Mutating a nanobody against a DUF3883 domain-containing protein

The target is a DUF3883 domain-containing protein from Priestia megaterium: MGFNGEILVLNCEKQDLINHGRPDLAEQVVHTSVIEGDGAGFNTLSFTPHGEPKFIEVKTTTGGKGTPFTMTLNEVAFSEIHANHYYLYRLYNYNRIMNSGELYILEGDISRERELLATQFRVY

The starting nanobody, numbered sequentially along the chain: QVQLQESGGGSVQAGGSLRLSCVASGSIRSIYLMDWYRQAPGKQRELVAGISSGGSTNYGDFVKGRFTISRDNAKNTVYLQMDSLKPEDTAVYYCAAIIRTLSGEVGIYWGHGTQVTVSS

Here is the predicted structure of the unmutated complex.
């Protein structure tokens, strides 16, 4: 479910760049791989029309706009540190058959945009 | 087969300076972001500074003008000039980068770290 939503967002990002006259950037839009260690903190690389990187985390739900989602501590930290390049795309009312949904976007430091509730803890 | 190698760590007295370097090598097409992190014993890893491909810089709040990140794109190298060092800056400093490989894959890569020790 989440992977198909990520592909939908990726294709929308490509089309948006094409529409802004930047097919050169559209060709560079890509899924990022999970890498050994703490991971990257985002799952899609895109670009502004100026060529600045956009570090996008896509969170997909078949639920409505108000459906809660989780973030890892690494994802939250990444949004705080790279606020000027970080975007959280919330794809909601996702329809698996039509591969469609509705989107809202949170830009920058997620801890300033939403209330966070800790749900998991690592004990040392 | 991307590698990040830090250098320039060492021991200095409080108030001193060090310059760290990180060289990225291997199958690199593009580097979108290069960061410095640090980790002191018993503490979590924290961002020190980062620089994007467009030249935008970010610093951790504790840096407060004491450190400067810069890069040399021709050498795939990022630098961290650390001035006015304090004992609390003692940590292992790690380089990390968001890199597109020659195969077109994008991911984050980490160096092995370099020790910085600041004595009172």
């Amino acid at each position: 479910m989440g992977f198909n939503g990520e592909i939908l967002v990726l294709n929308c990002e490509k089309q948006d760049l094409i529409n802004h006259g930047r097919p050169d950037l559209a060709e560079q839009v890509v899924h990022t791989s999970v890498i050994e260690g703490d991971g990257a903190g985002f799952n899609t690389l895109s670009f502004t029309p100026h060529g600045e990187p956009k570090f996008i985390e896509v969170k997909t739900t078949t639920g409505g706009k108000g459906t809660p989602f989780t973030m890892t501590l690494n994802e939250v930290a990444f949004s705080e540190i790279h606020a000027n390049h970080y975007y959280l795309y919330r794809l909601y009312n996702y329809n698996r058959i039509m591969n469609s949904g509705e989107l809202y976007i949170l830009e920058g430091d997620i801890s300033r945009e939403r209330e966070l509730l800790a749900t998991q803890f690592r004990v040392y | 087969q991307v590698q990040l190698q830090e250098s320039g760590g060492g021991s200095v007295q409080a108030g001193g300076s060090l310059r760290l370097s990180c060289v990225a090598s291997g199958s690199i097409r593009s580097i979108y972001l290069m960061d410095w992190y640090r980790q002191a014993p018993g503490k979590q890893r924290e961002l020190v500074a980062g620089i994007s491909s467009g030249g935008s810089t970010n610093y951790g709040d504790f840096v407060k003008g004491r450190f400067t990140i810069s890069r040399d794109n021709a050498k795939n190298t990022v630098y961290l000039q650390m001035d006015s060092l304090k004992p609390e800056d003692t940590a292992v400093y790690y380089c990390a980068a968001i890199i597109r490989t020659l195969s077109g894959e994008v991911g984050i890569y980490w160096g092995h770290g370099t020790q910085v020790t600041v004595s009172s």

All complexes here are computer models, and the binding outcomes are predictions drawn from them rather than measurements.

1. The first step is L33G, which removes the side chain of a CDR1 leucine resting against the target's Phe55 and His82. The mutant is inferior by the score, so the starting design remains the parent sequence. The modeling cannot place it reliably on the target. A likely reason is that glycine leaves those rings uncovered and also loosens the loop.

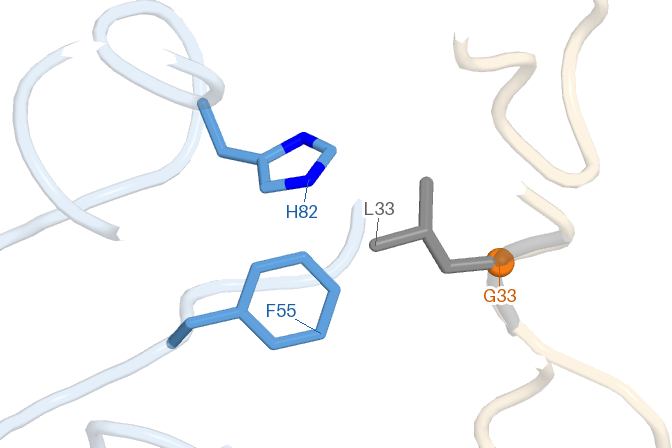
L33G laid onto the earlier pose near target Phe55 and His82, with the old side chain gray, the new residue orange and the target's residues blue. Only one of the repeated predictions is pictured each time, with dashes for its possible hydrogen bonds; only those that persist from model to model count as bonds in the text.

2. T57N changes a CDR2 threonine that has no lasting contact with the target. By the score it is superior, and it becomes the parent sequence. Asn57 makes no steady contact either, but the pose shifts. The binder's Tyr32 gives up its hydrogen bond to target Gln28 and meets Phe55, Leu33 reaches target Phe78, and Arg45 gains a backbone hydrogen bond with target Asn74. The benefit seems indirect, and the contacts don't show how this mutation causes it.

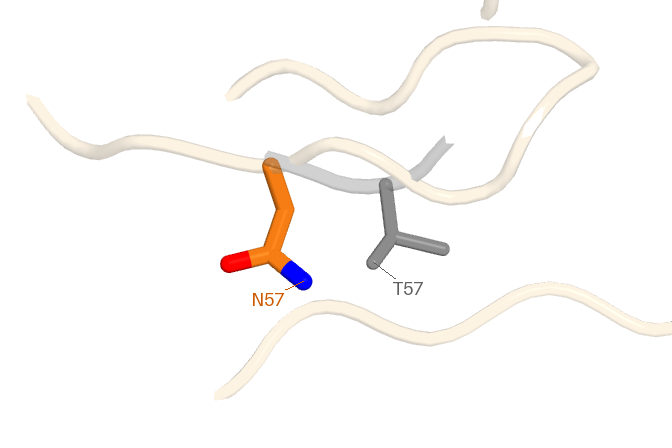
T57N in close-up, with no target residue near enough to draw.

3. In CDR3, Ile108 now lies against the target's Val34, and I108W replaces it with the bulkiest aromatic residue. The result is far inferior by the score and is dropped. No trustworthy pose emerges, so the explanation is tentative: a broad, rigid indole may not fit beside this stretch of the target.

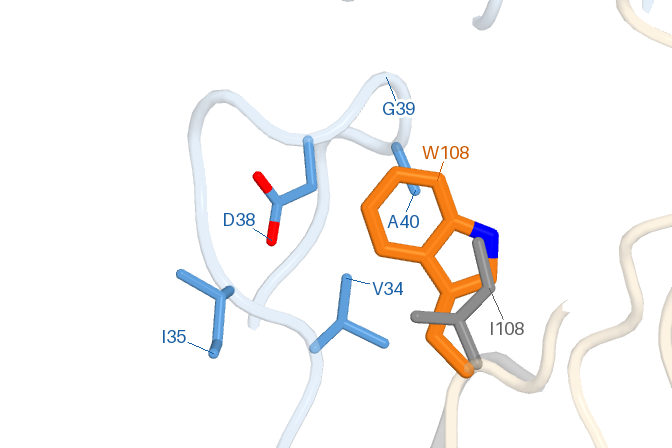
I108W overlaid on the earlier pose, beside target Val34, Ile35, Asp38, Gly39 and Ala40.

4. V106G strips the side chain from a CDR3 valine that touches the target's Val30, Thr32 and Leu45 and forms main-chain hydrogen bonds with its Ser33. This step comes out inferior by the score, and valine stays. The mutant's placement is uncertain. Glycine can still make main-chain bonds, but it offers no hydrophobic surface and probably holds the extended shape of the loop less well than a beta-branched residue.

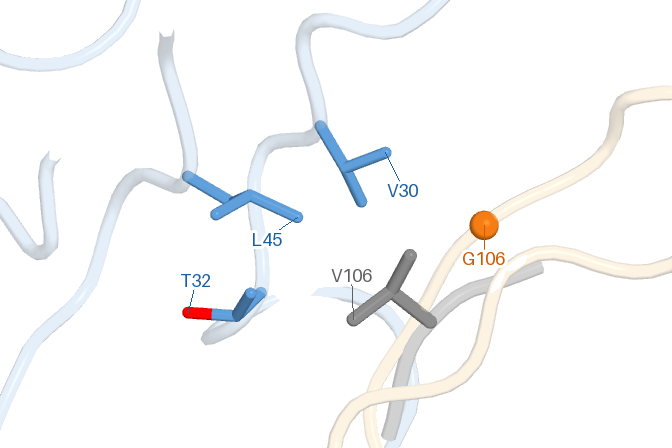
V106G with target Val30, Thr32 and Leu45.

5. I108L swaps the isoleucine next to target Val34 for its isomer. The score rates the mutant inferior to the parent sequence, which is kept. The models do not settle on a convincing pose. Size and hydrophobicity are nearly unchanged, so the position of the branch may matter, and being nonpolar is apparently not enough here.

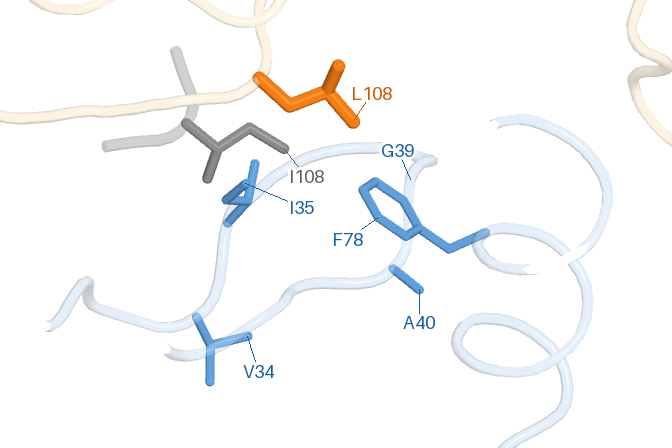
L108 introduced by I108L, shown with target Val34, Ile35, Gly39, Ala40 and Phe78.

6. With L33E, a carboxylate replaces the leucine that now contacts the target's Phe55, Phe78 and His82. It is far inferior by the score and is discarded. There is no dependable pose to inspect, but burying a charge against two phenylalanines would be costly. Together with the glycine result, this suggests that position 33 needs a nonpolar side chain to fill the space.

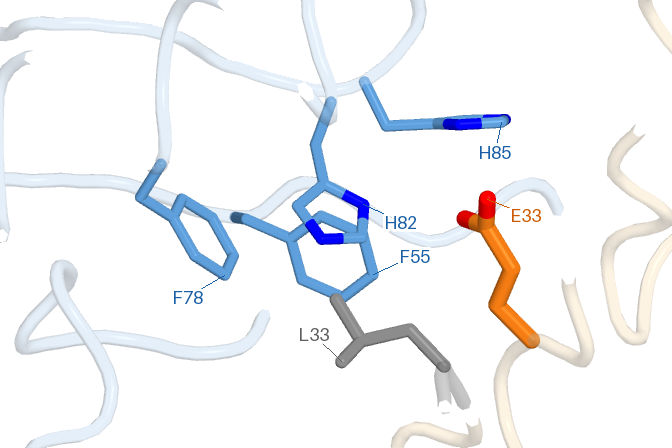
L33E among target Phe55, Phe78, His82 and His85.

7. S56T adds a methyl group to a CDR2 serine that only grazes the target's Asn84. By the score, the mutant is far inferior, so the parent sequence stands. Its binding mode is unresolved, and such a faint original contact does not explain so large a loss. Possibly a branch so close to the backbone disturbs the CDR2 turn.

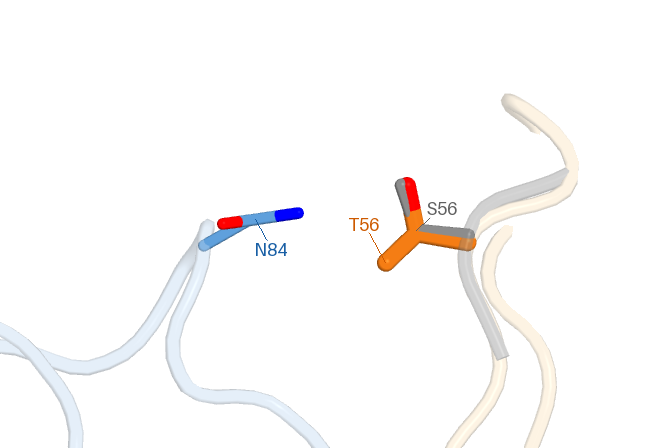
S56T superimposed on the earlier pose, next to target Asn84.

8. The binder's Asp35, in CDR1, leans on the target's His82 and hydrogen bonds to it. D35N keeps the shape and removes the charge. This proves far inferior by the score, and aspartate is retained. The modeling finds no reliable arrangement for the complex. Since the two residues are almost the same size, the carboxylate itself probably matters, as a stronger hydrogen bond acceptor for the histidine than an amide.

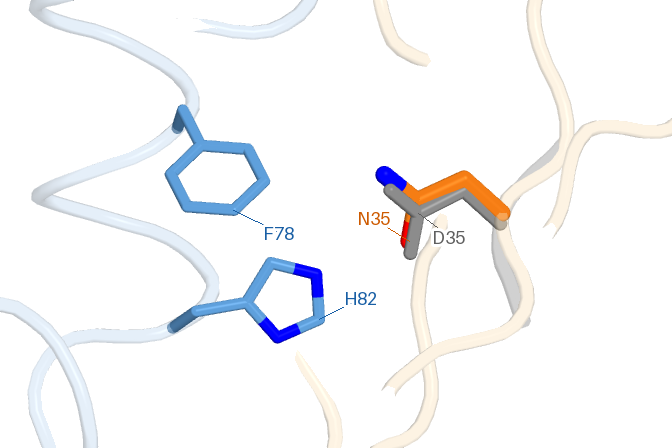
D35N laid over the earlier pose, with target Phe78 and His82.

9. I108R puts a long, positively charged side chain in place of the isoleucine that touches target Val34. The mutant is superior by the score and takes over as the parent sequence. Arg108 lies along the target's Ala40 and hydrogen bonds to its backbone. Arginine likely suits this loop because its slender stem supplies some nonpolar contact while its tip can reach an exposed carbonyl, a combination that isoleucine, leucine and tryptophan do not offer.

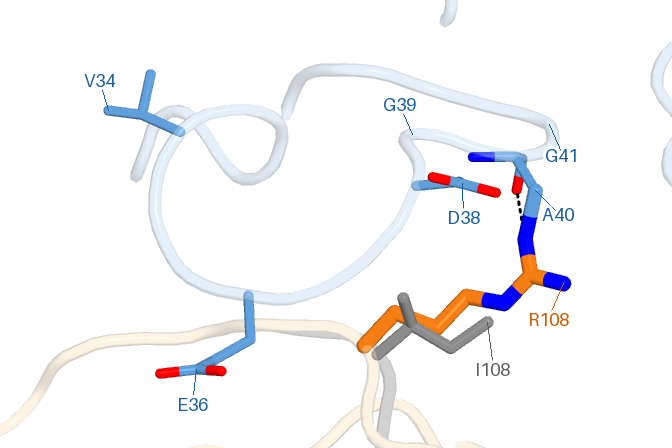
I108R with target Val34, Glu36, Asp38, Gly39, Ala40 and Gly41.

10. At this point the binder's Ser56 just brushes the target's Asn84 and His85, and S56D gives it a carboxylate. The score finds this superior, so Asp56 is carried forward with Asn57 and Arg108. The new side chain hydrogen bonds to both Asn84 and His85. It appears to turn marginal contacts into well-formed ones by reaching a little farther than serine, without threonine's branch next to the backbone.

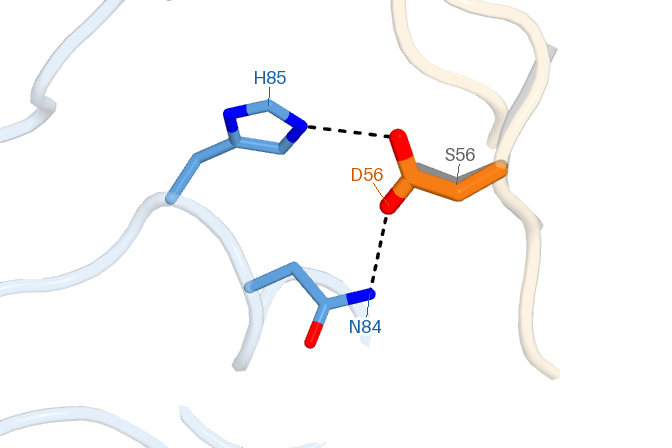
S56D beside target Asn84 and His85.

11. T101S trims a methyl group from a CDR3 threonine that has no consistent contact with the target. The two versions are about level by the score, and the parent sequence keeps its threonine. Ser101 does not engage the target steadily either, so the methyl group presumably contributes little.

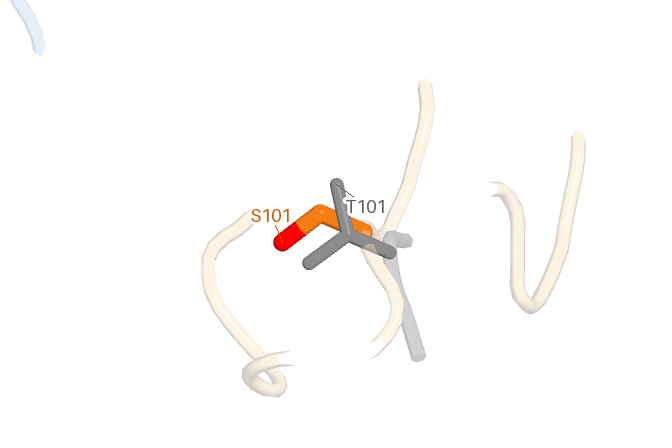
T101S, with no target residue close enough to be shown.

12. D35E lengthens the acidic side chain that hydrogen bonds to the target's His82 and rests against it. The outcome is inferior by the score, and the mutation is not kept. Glu35 still makes the hydrogen bond, but the close packing with the histidine is gone. Keeping the charge seems to preserve part of the interaction, while the extra methylene spoils the fit.

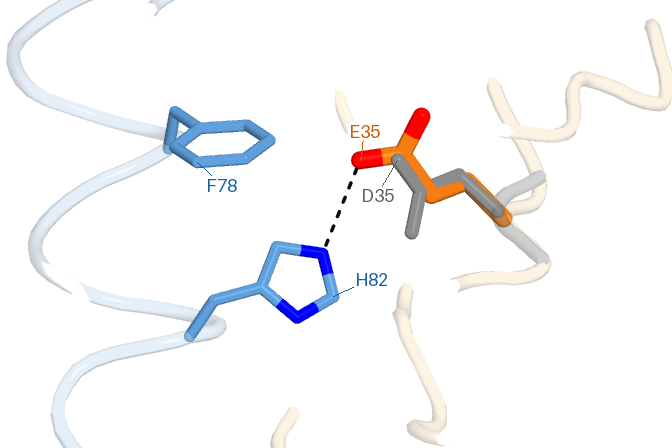
D35E near target Phe78 and His82.

13. D35L tries a nonpolar residue of similar shape in place of the same aspartate, the partner of target His82. Judged by the score it is far inferior, leaving the parent sequence unchanged. No credible pose is obtained. Leucine's side chain cannot hydrogen bond, and the three substitutions together suggest that charge comes first at position 35, with length also mattering.

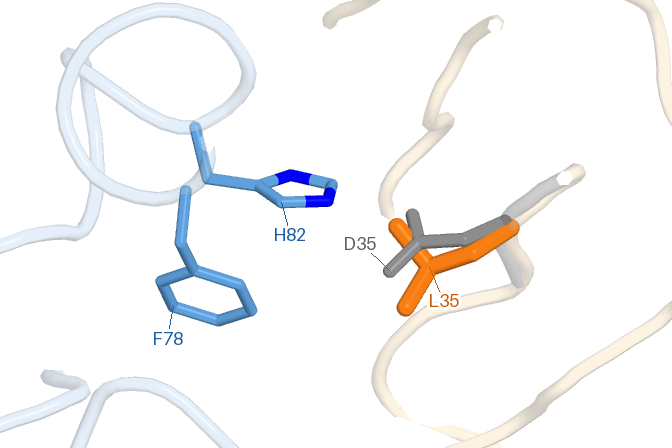
D35L placed on the earlier pose, alongside target Phe78 and His82.

14. In the current model, the binder's Arg108 contacts the target's Ile35 and Ala40 and hydrogen bonds to the backbone of Gly39 and Ala40. R108L replaces it with a shorter, uncharged residue. This step is inferior by the score, so arginine stays. Leu108 touches Val34 instead, as isoleucine once did, and the backbone bonds are lost. That supports the idea that arginine's polar tip is what sets it apart.

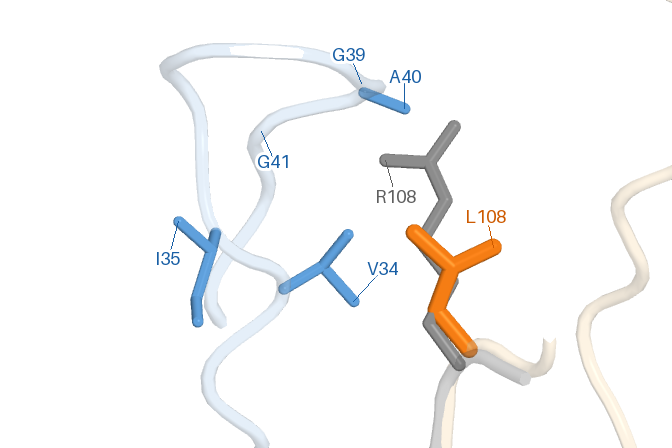
R108L with target Val34, Ile35, Gly39, Ala40 and Gly41.

15. D56L exchanges the aspartate bonded to the target's Asn84 and His85 for a hydrophobic side chain. The mutant is far inferior by the score and is set aside. Leu56 lies against Asn84 but makes neither hydrogen bond. Elsewhere, the binder's Asn58 moves its hydrogen bond from the backbone of target Glu80 to that of Ile81, and Tyr109 picks up target Ile35. These changes apparently cannot make up for leaving two polar target residues facing a hydrocarbon.

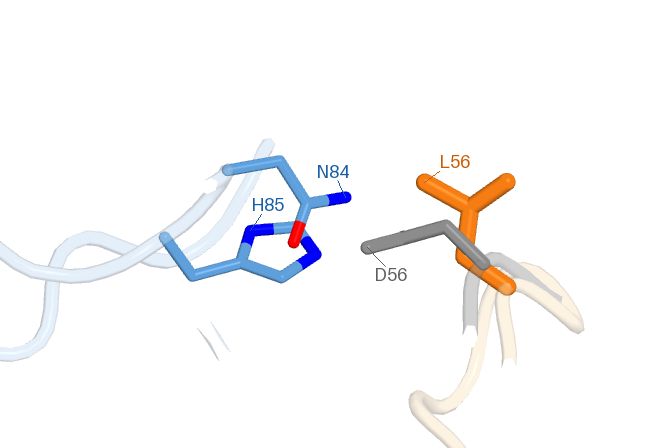
D56L next to target Asn84 and His85.

16. I98E introduces a charge at a CDR3 isoleucine that sits against the target's Phe42. By the score this is inferior, and isoleucine is kept. Glu98 still touches Phe42, but the binder's Asp35 no longer fits closely against His82, and Arg108 loses its hydrogen bond to the Ala40 backbone. A carboxylate is probably a poor partner for the phenyl ring, and it seems to unsettle other contacts too.

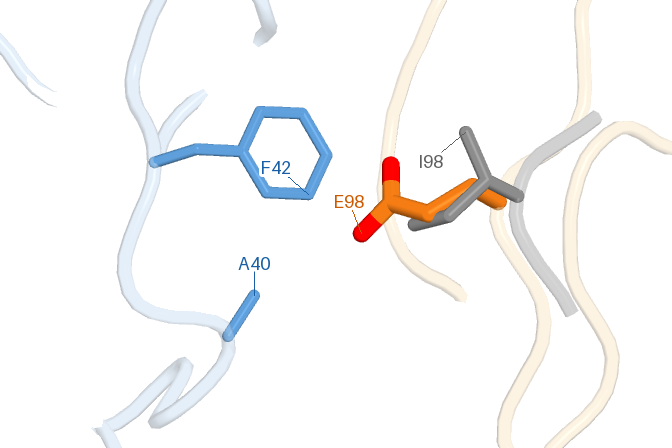
I98E with target Ala40 and Phe42.

The best design overall is the parent sequence from step 10, carrying S56D+T57N+I108R. It is far superior to the start by the score, although its modeled interface is only moderately confident.

Its sequence is: QVQLQESGGGSVQAGGSLRLSCVASGSIRSIYLMDWYRQAPGKQRELVAGISSGGDNNYGDFVKGRFTISRDNAKNTVYLQMDSLKPEDTAVYYCAAIIRTLSGEVGRYWGHGTQVTVSS

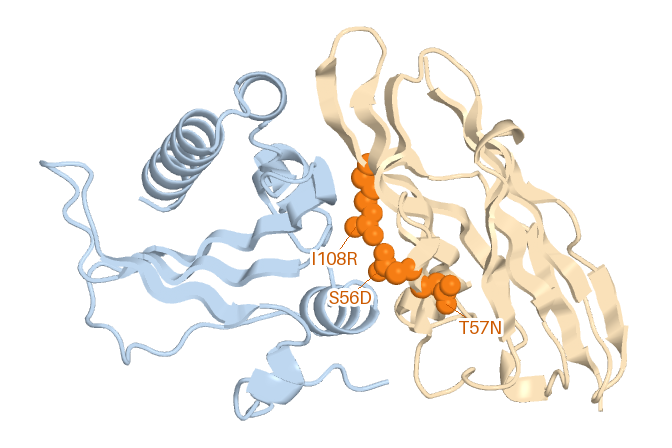
The whole final complex, with the target pale blue, the binder pale orange and the side chains that differ from the start as orange spheres.

The predictions favor a binder that covers this target's hydrophobic surface with well-fitted nonpolar side chains. Leu33 sits on the target's Phe55, Phe78 and His82, Ile98 on Phe42, and Val106 on Val30, Thr32 and Leu45. The binder's Tyr32 and Leu47 extend that coverage, the first over target Leu45, Phe47, Pro53 and Phe55 and the second over Ala77, Phe78 and Ile81, though neither is tested by mutation.

Around that surface, the models prefer polar groups with the right reach: aspartate at binder position 35 for the target's His82, aspartate at 56 for Asn84 and His85, and arginine at 108 for the backbone of Gly39 and Ala40. Asparagine is favored over threonine at 57, apparently indirectly, while position 101 accepts serine about as well as threonine.

For predicted binding, avoid glycine at 33 or 106, glutamate at 33 or 98, a neutral or longer residue at 35, threonine or leucine at 56, and leucine or tryptophan at 108.